The target is an ArsR family transcriptional regulator from Pseudomonadota. Its site is a helical surface of nonpolar side chains interspersed with charged ones, and the starting design is a helical minibinder of 78 residues. All structures and binding effects described here are predicted; none has been measured.

Target sequence: MMDMLSEEAVRMKERVEEASAFLKSLANPDRLLVACALVDGERSVRELEDLLGIRQPGLSQQLGALREAGLVVARKAGKQVFYRLADPRVETFITTMHALFCAPQAGRGGDGDGH

Starting binder: MSKAERILRGLELAIEYAESDNPAKRAIAYGFLYGFLEALDNGEDMSQEELVKAMERLFRRFMRRVRAVEEEDDLFDD

Computed backbone of the complex, before any changes:
Amino acid sequence: MMDMLSEEAVRMKERVEEASAFLKSLANPDRLLVACALVDGERSVRELEDLLGIRQPGLSQQLGALREAGLVVARKAGKQVFYRLADPRVETFITTMHALFCAPQAGRGGDGDGH
Amino acid sequence: MSKAERILRGLELAIEYAESDNPAKRAIAYGFLYGFLEALDNGEDMSQEELVKAMERLFRRFMRRVRAVEEEDDLFDD
């Protein structure tokens, strides 16, 4: 009986640590922007530099952190390196945050002015 | 403060509270972080509107508990 409660507490703690690590990887402005840029599909390092204006070596550091956290993967295509989102929860997180920023401002169907 | 700024501040606070030496702050963060990850995992089964409302409820509950703990600390420190 006590073993089952202990197992539940351990699983809960593990889930919380997972959530914390996920948020720490994305609650950085530059890493969040990189993740946003990848929502629509993979991009090369050069495309990310051009789109985000993040200078090297800062962009490589952010991509490295995301890769180490398992949130992106890299593939080589000739002399270019492409990155894409690897964890589907990243896309869900990004789209949800974007909707939160704009919800419920679409109309007066609900209480959209935020009081 | 914009809604976006409040949300980002809330995420930063959740991370700080999860690492706090104060067990009450850790408990508050754990409740939020558990619910947050569960919502992300189950997001495919929810409409975008439902998911957004669930996240708003999580953030509001979290910030309410943060304010209660910090108000108690202020009174205690006085």

Each round makes substitutions in the parent, the best binder so far.

Round 1 gives the binder A4Q+L40V, and it is predicted to underperform the parent. In the parent, Ala4 rests against target Phe101, while Leu40 in helix 2 lies among target Phe22, Arg89, Thr92 and Phe93. Glutamine may crowd the first spot and valine underfill the second, but the variant cannot be placed reliably on the target.

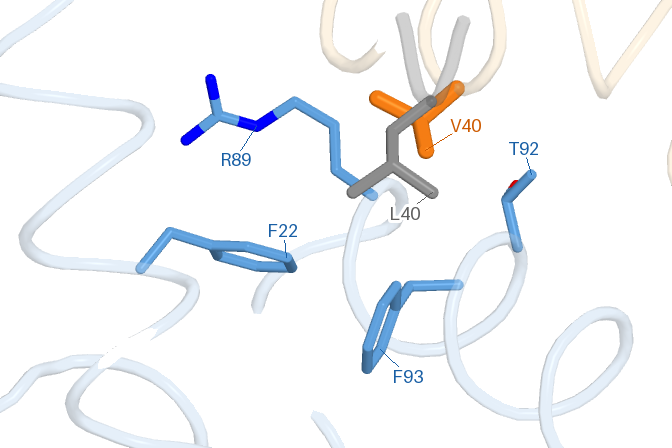
L40V beside target Phe22, Arg89, Thr92 and Phe93, with the old side chain gray, the new one orange and target residues blue. In every panel, a dashed line is a polar contact in that particular model; the description keeps to bonds found in a majority of the models.

Round 2 compares the parent with L8A+E19S+L33I+E38L, and the better predicted binder is the parent. Binder Glu19 and Glu38 form salt bridges with target Lys24 and Arg15, respectively, which neutral replacements cannot do. Isoleucine also alters the shape presented to target Val16 and Ala19. Without a dependable model of the variant, these possible costs cannot be separated.

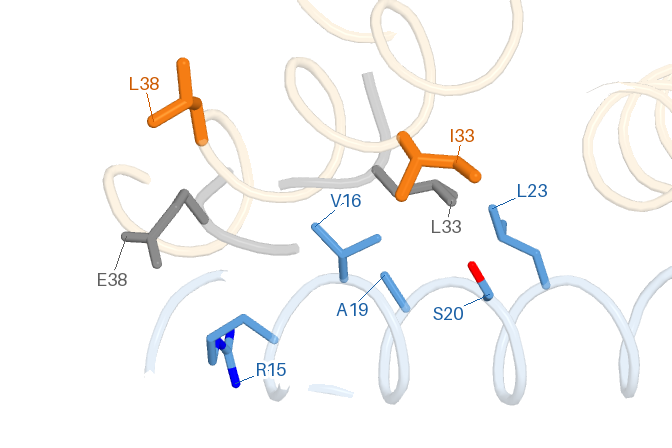
L33I+E38L near target Arg15, Val16 and Ala19.

In round 3, as a result of I7F+D41E+Q48L+E49R, predicted affinity is gained. Binder Phe7 keeps isoleucine's contact with target Leu100 and exchanges Phe101 for Met97. Binder Glu41 retains the salt bridges to target Arg15 and Arg89 and adds packing against Arg89, although it approaches the like charge of target Glu18. In helix 3, Leu48 trades a hydrogen bond to the backbone of target Thr95 for packing against Thr95 and Ala99; position 49 makes no lasting contact. Added nonpolar contact may explain the gain, and this variant becomes the parent.

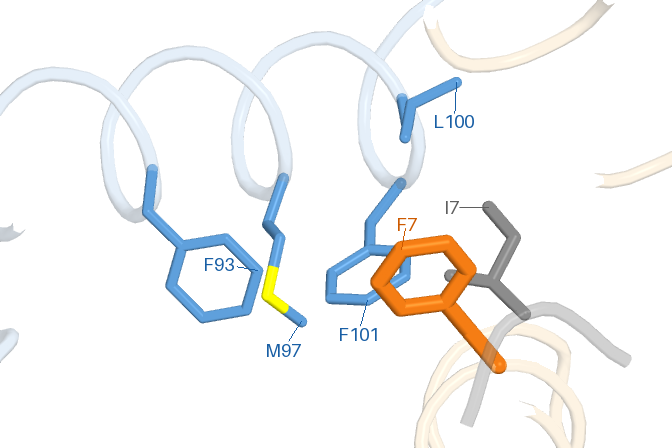
I7F among target Phe93, Met97, Leu100 and Phe101.

The L8A+I15V+E38D mutant of round 4 is expected to bind less avidly than the parent. Each substitution shortens a contacting side chain: Leu8 meets target Leu32 and Met97, Ile15 meets target Leu23 and Lys24, and Glu38 pairs with target Arg15. The variant's placement is uncertain, so which shortening matters is unclear.

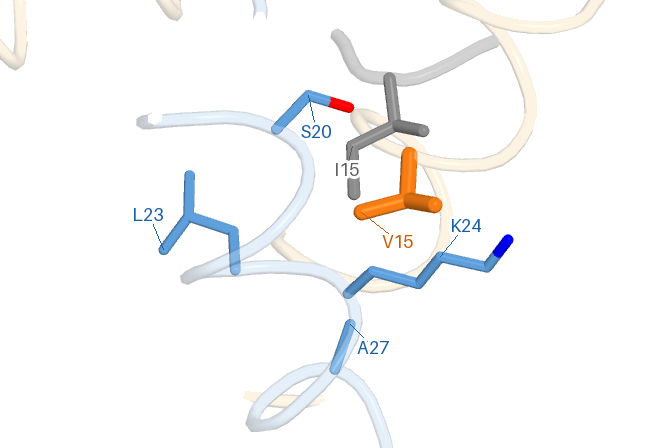
I15V beside target Ser20, Leu23, Lys24 and Ala27.

Round 5 presents the binder carrying L33R+L40Y+E41A+R60T, which is predicted to fall far short of the parent. No convincing complex emerges. Arginine brings charge to where Leu33 touches target Val16 and Ala19, tyrosine may be too bulky for the space around Leu40, and alanine forfeits the salt bridges of Glu41. Binder Arg60 has no steady contact to lose.

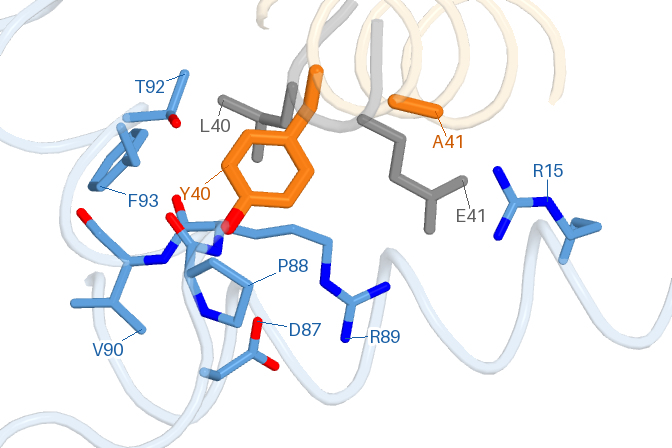
L40Y+E41A, overlaid on the parent's pose, near target Arg15, Arg89, Thr92 and Phe93.

Between the parent and the round 6 variant, L8G+F36M+E56I+R61K, the prediction favors the parent. Binder Phe36 sits against target Phe22, Leu23 and Phe93, a patch well suited to an aromatic ring. Flexible methionine may fill it less well, while glycine removes the packing of Leu8 and could loosen helix 1. The new contacts remain unresolved.

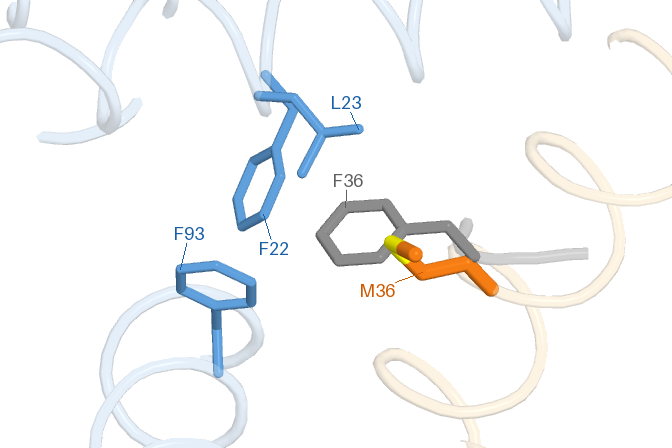
F36M beside target Phe22, Leu23 and Phe93.

With L33S+R60Q in round 7, much predicted affinity is lost, along with any well-defined binding position. Because binder Arg60 does not engage the target, the likelier cause is at position 33. A small polar serine would poorly replace leucine against target Val16 and Ala19.

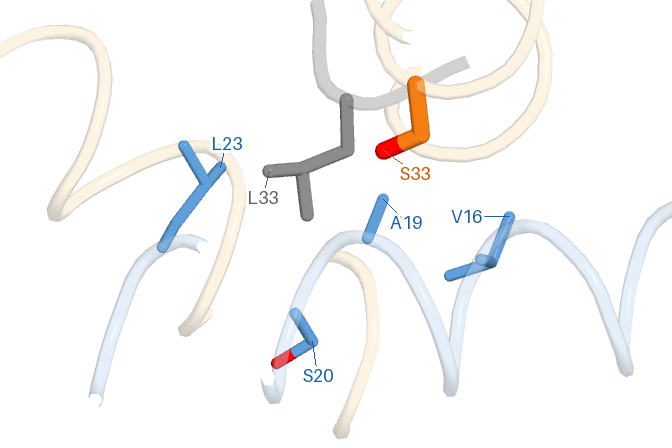
L33S near target Val16, Ala19, Ser20 and Leu23.

The round 8 mutant, K3R+E19A+L37Q+E41D, is expected to bind far less avidly than the parent. Binder Leu37 nestles between target Ala19 and the charged Arg15, Glu18 and Arg89, whose side chains have nonpolar stems. Glutamine may suit that space poorly, and E19A removes the salt bridge to target Lys24. These inferences rest on the parent, since the variant has no reliable pose.

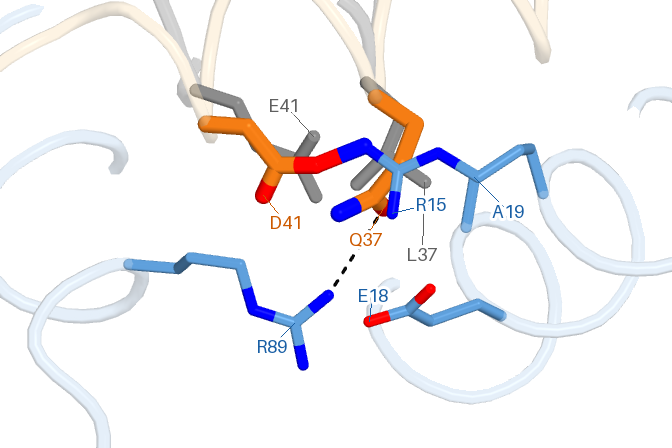
L37Q+E41D among target Arg15, Glu18, Ala19 and Arg89.

In round 9 the binder carries F7G+I15Q+E19V+L37Q and is computed to underperform the parent by a wide margin. Helix 1 gives up the ring against target Met97 and Leu100, the nonpolar side chain against Leu23, and the charge facing Lys24. Helix 2 again loses Leu37. Such widespread losses could explain why no clear binding arrangement is found.

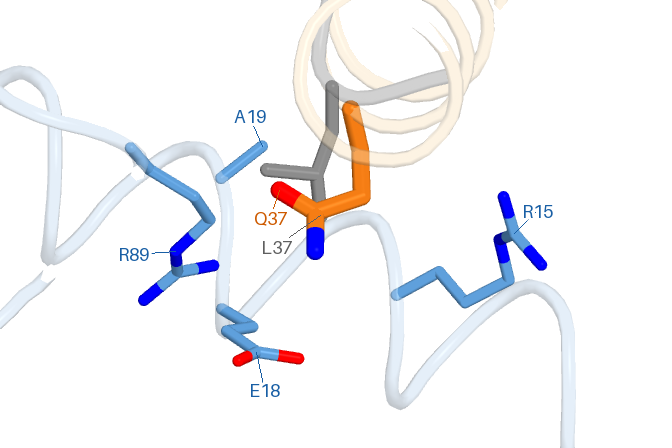
L37Q beside target Arg15, Glu18, Ala19 and Arg89.

Of the parent and the E19I+L33I+R61H variant in round 10, the better predicted binder is the parent, by far. Binder Arg61 lacks a steady target partner, which points to the other positions. The bridge to target Lys24 is again removed, and isoleucine, branching close to the backbone, may fit target Val16 and Ala19 less well than leucine. No trustworthy pose is available to confirm this.

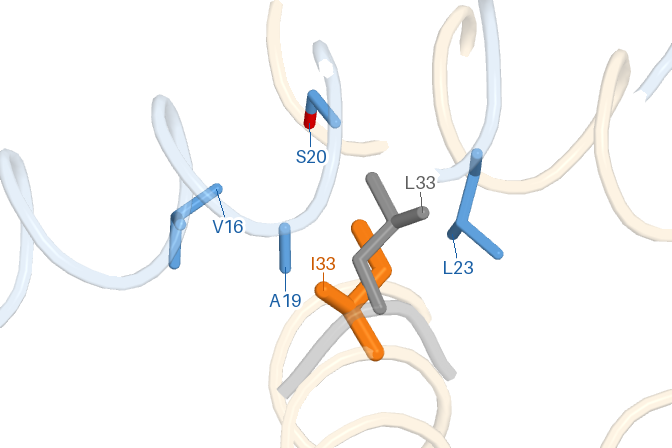
L33I near target Val16, Ala19, Ser20 and Leu23.

As a result of I15H+L33F+L37I+E38R in round 11, predicted affinity is lost, and the bound geometry is uncertain. The substitutions reshape the leucines around target Ala19 and put a more polar ring near target Leu23. E38R also reverses the charge facing target Arg15, plausibly turning attraction into repulsion.

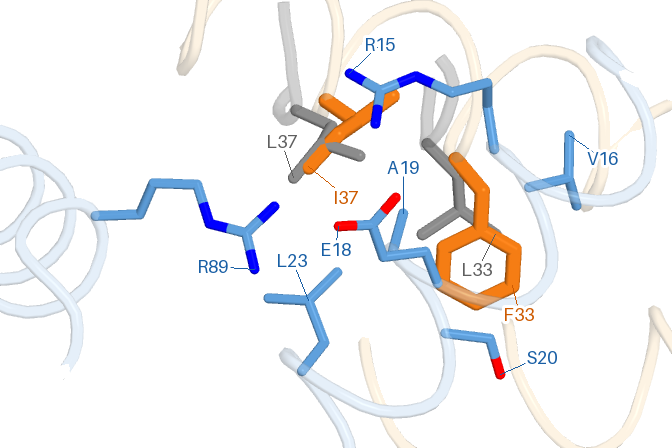
L33F+L37I near target Arg15, Val16, Ala19 and Arg89.

The I15F+F32W mutant of round 12 should, by prediction, bind less avidly than the parent. Phenylalanine may be too large where Ile15 meets target Leu23 and Lys24. Binder Phe32 has no regular contact with the target, though tryptophan could disturb the binder's own packing. The modelled complex is too uncertain to distinguish these effects.

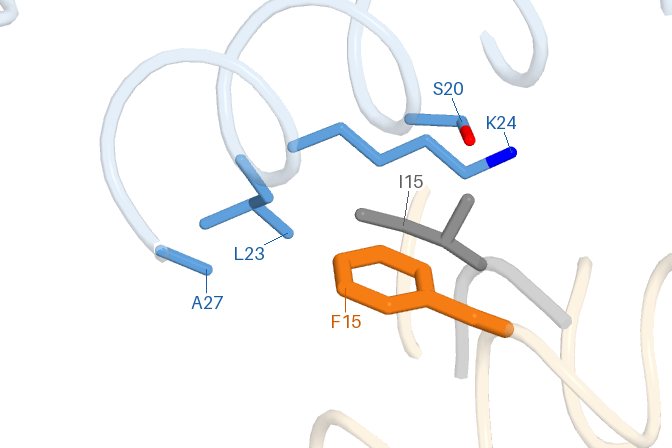
I15F beside target Ser20, Leu23, Lys24 and Ala27.

Round 13 gives the binder L11Q+E12G+E56N, with which it is predicted to underperform the parent. Binder Gln11 keeps leucine's contact with target Leu23 but loses Phe93, and Gly12 gives up a faint touch on target Ala27. Binder Asn56 still meets target Leu100, whereas Phe7 no longer does. A polar amide in a nonpolar patch, next to a flexible glycine, may unsettle helix 1.

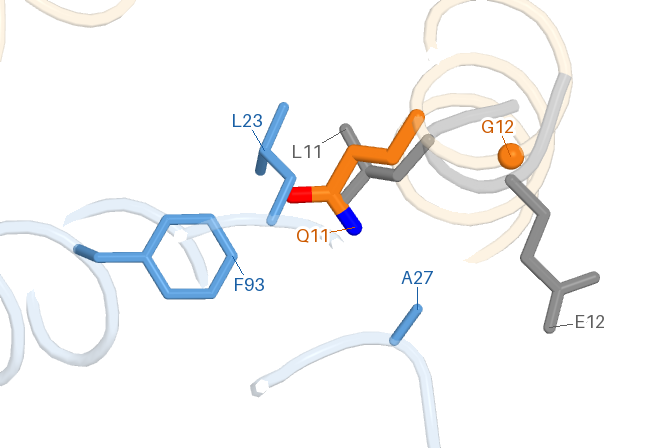
L11Q+E12G near target Leu23, Ala27 and Phe93.

Round 14 sets the parent against L11A+A29G+Y30S, and the better predicted binder is the variant, which becomes the parent. Binder Ala11 keeps target Leu23 and loses Phe93, just as glutamine does, so that loss alone is unlikely to explain round 13. Binder Ser30 preserves tyrosine's contact with target Val16, and position 29 stays off the interface. Binder Ile15 and Leu33 now reach target Ser20, suggesting that smaller side chains let the helices settle closer.

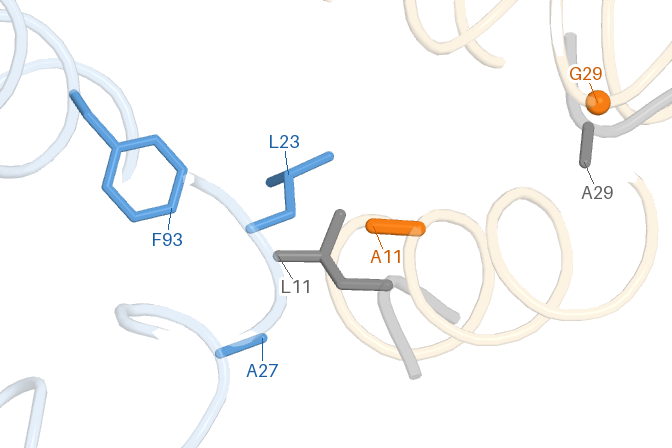
L11A+A29G with target Leu23, Ala27 and Phe93.

Through I15V+E41D in round 15, predicted affinity is lost. Valine touches target Ser20 and Lys24 as isoleucine does. Aspartate keeps the bridges to target Arg15 and Arg89 and avoids Glu18, but no longer packs against Arg89. Together with round 3, this suggests that glutamate's extra length is useful, although valine may share in the loss.

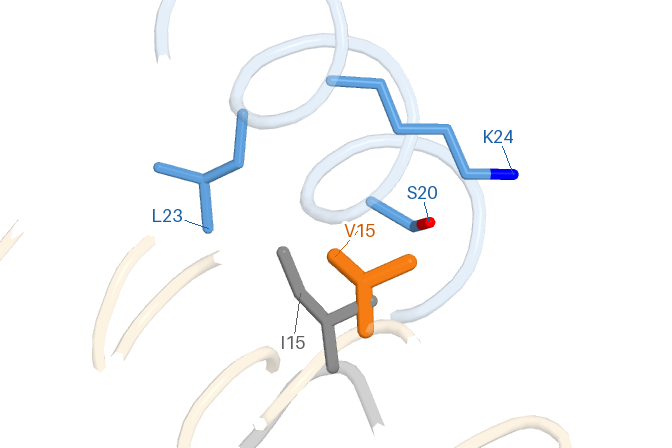
I15V beside target Ser20, Leu23 and Lys24.

The E12M+E56L mutant of round 16 is expected to bind more avidly than the parent. Binder Met12 lies against target Ala27, which glutamate only grazes, and Leu56 offers target Leu100 a nonpolar partner in place of a charged one. Better matching of nonpolar surfaces probably outweighs the lost contact between binder Leu33 and target Ser20. Both substitutions are carried forward.

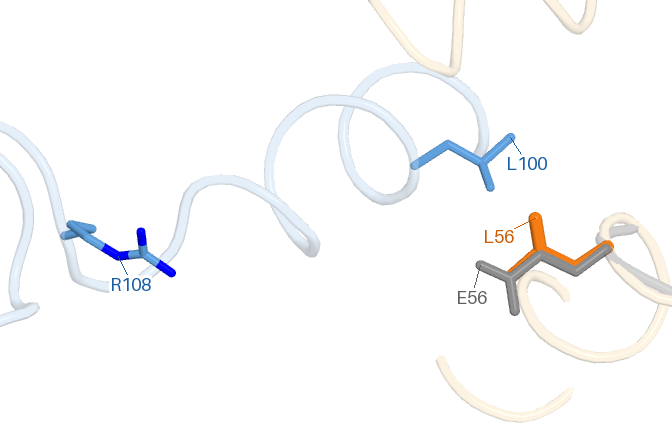
E56L near target Leu100 and Arg108.

In round 17 the binder bearing K3R+L8V+L37R+E38R is predicted to perform far below the parent, with no credible bound arrangement. Arginines replace the packing of Leu37 and the salt bridge of Glu38 in a region containing target Arg15 and Arg89, making repulsion likely. Valine may also fall short of target Phe93 and Met97, which Leu8 reaches.

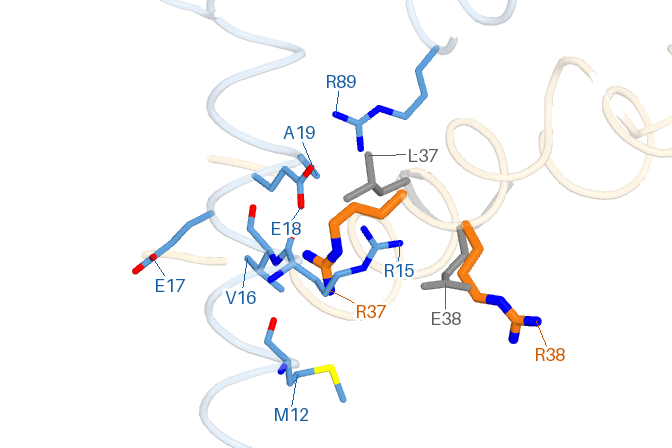
L37R+E38R, overlaid on the parent's pose, near target Arg15, Glu18, Ala19 and Arg89.

Of the parent and the round 18 variant, M1P+K3A+I15V+Y34L, the better predicted binder is the variant, and its substitutions are kept. Binder Ala3 settles against target Leu100, which lysine only brushes, and Leu34 adds target Val16 to tyrosine's contacts with target Met12 and Arg15. Position 1 stays clear, while Val15 retains target Ser20, Leu23 and Lys24. Elsewhere, binder Met12 gains target Lys24 and binder Leu33 loses target Val16. Since I15V also appears in losing variants, it may simply be tolerated while positions 3 and 34 supply the gain.

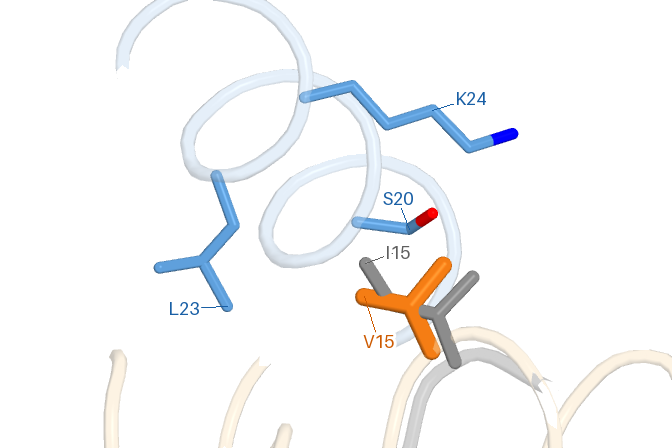
I15V with target Ser20, Leu23 and Lys24.

The round 18 variant is the best design overall, combining the substitutions of rounds 3, 14, 16 and 18. It is predicted to bind far better than the starting design, through a confidently modelled interface.

Final binder: PSAAERFLRGAMLAVEYAESDNPAKRAIGSGFLLGFLEALENGEDMSLRELVKAMLRLFRRFMRRVRAVEEEDDLFDD

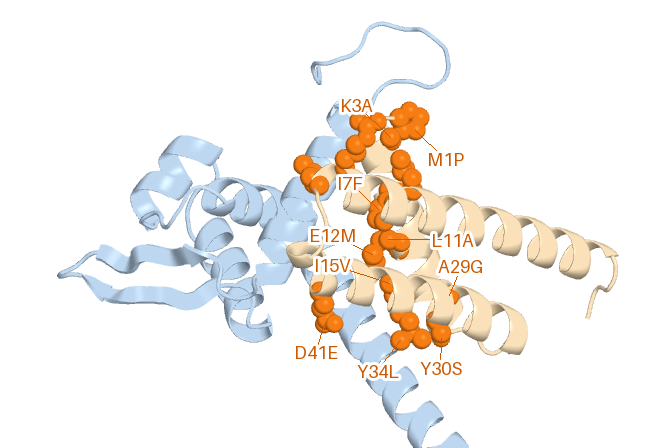
The final complex, with the target pale blue, the binder pale orange and side chains that differ from the start as orange spheres.

Because substitutions always come in groups, preferences at single positions are inferences. The predictions favor a nonpolar center on binder helix 2: Leu33 and Leu37 around target Ala19, and Phe36 and Leu40 against target Phe22 and Phe93. They favor extending that surface with binder Phe7 and Leu56 at target Leu100, Leu8 at target Phe93, Met12 at target Ala27, Leu34 at target Val16 and Leu48 at target Ala99. Small side chains suit binder positions 3, 4, 11 and 30, and valine or isoleucine suits 15. Glutamate is preferred at 19, facing target Lys24, and at 41, facing target Arg15 and Arg89. The predictions disfavor polar or differently shaped replacements for binder Leu33 and Leu37, rings at 15, removal of those glutamates, and positive charge opposite the target's arginines.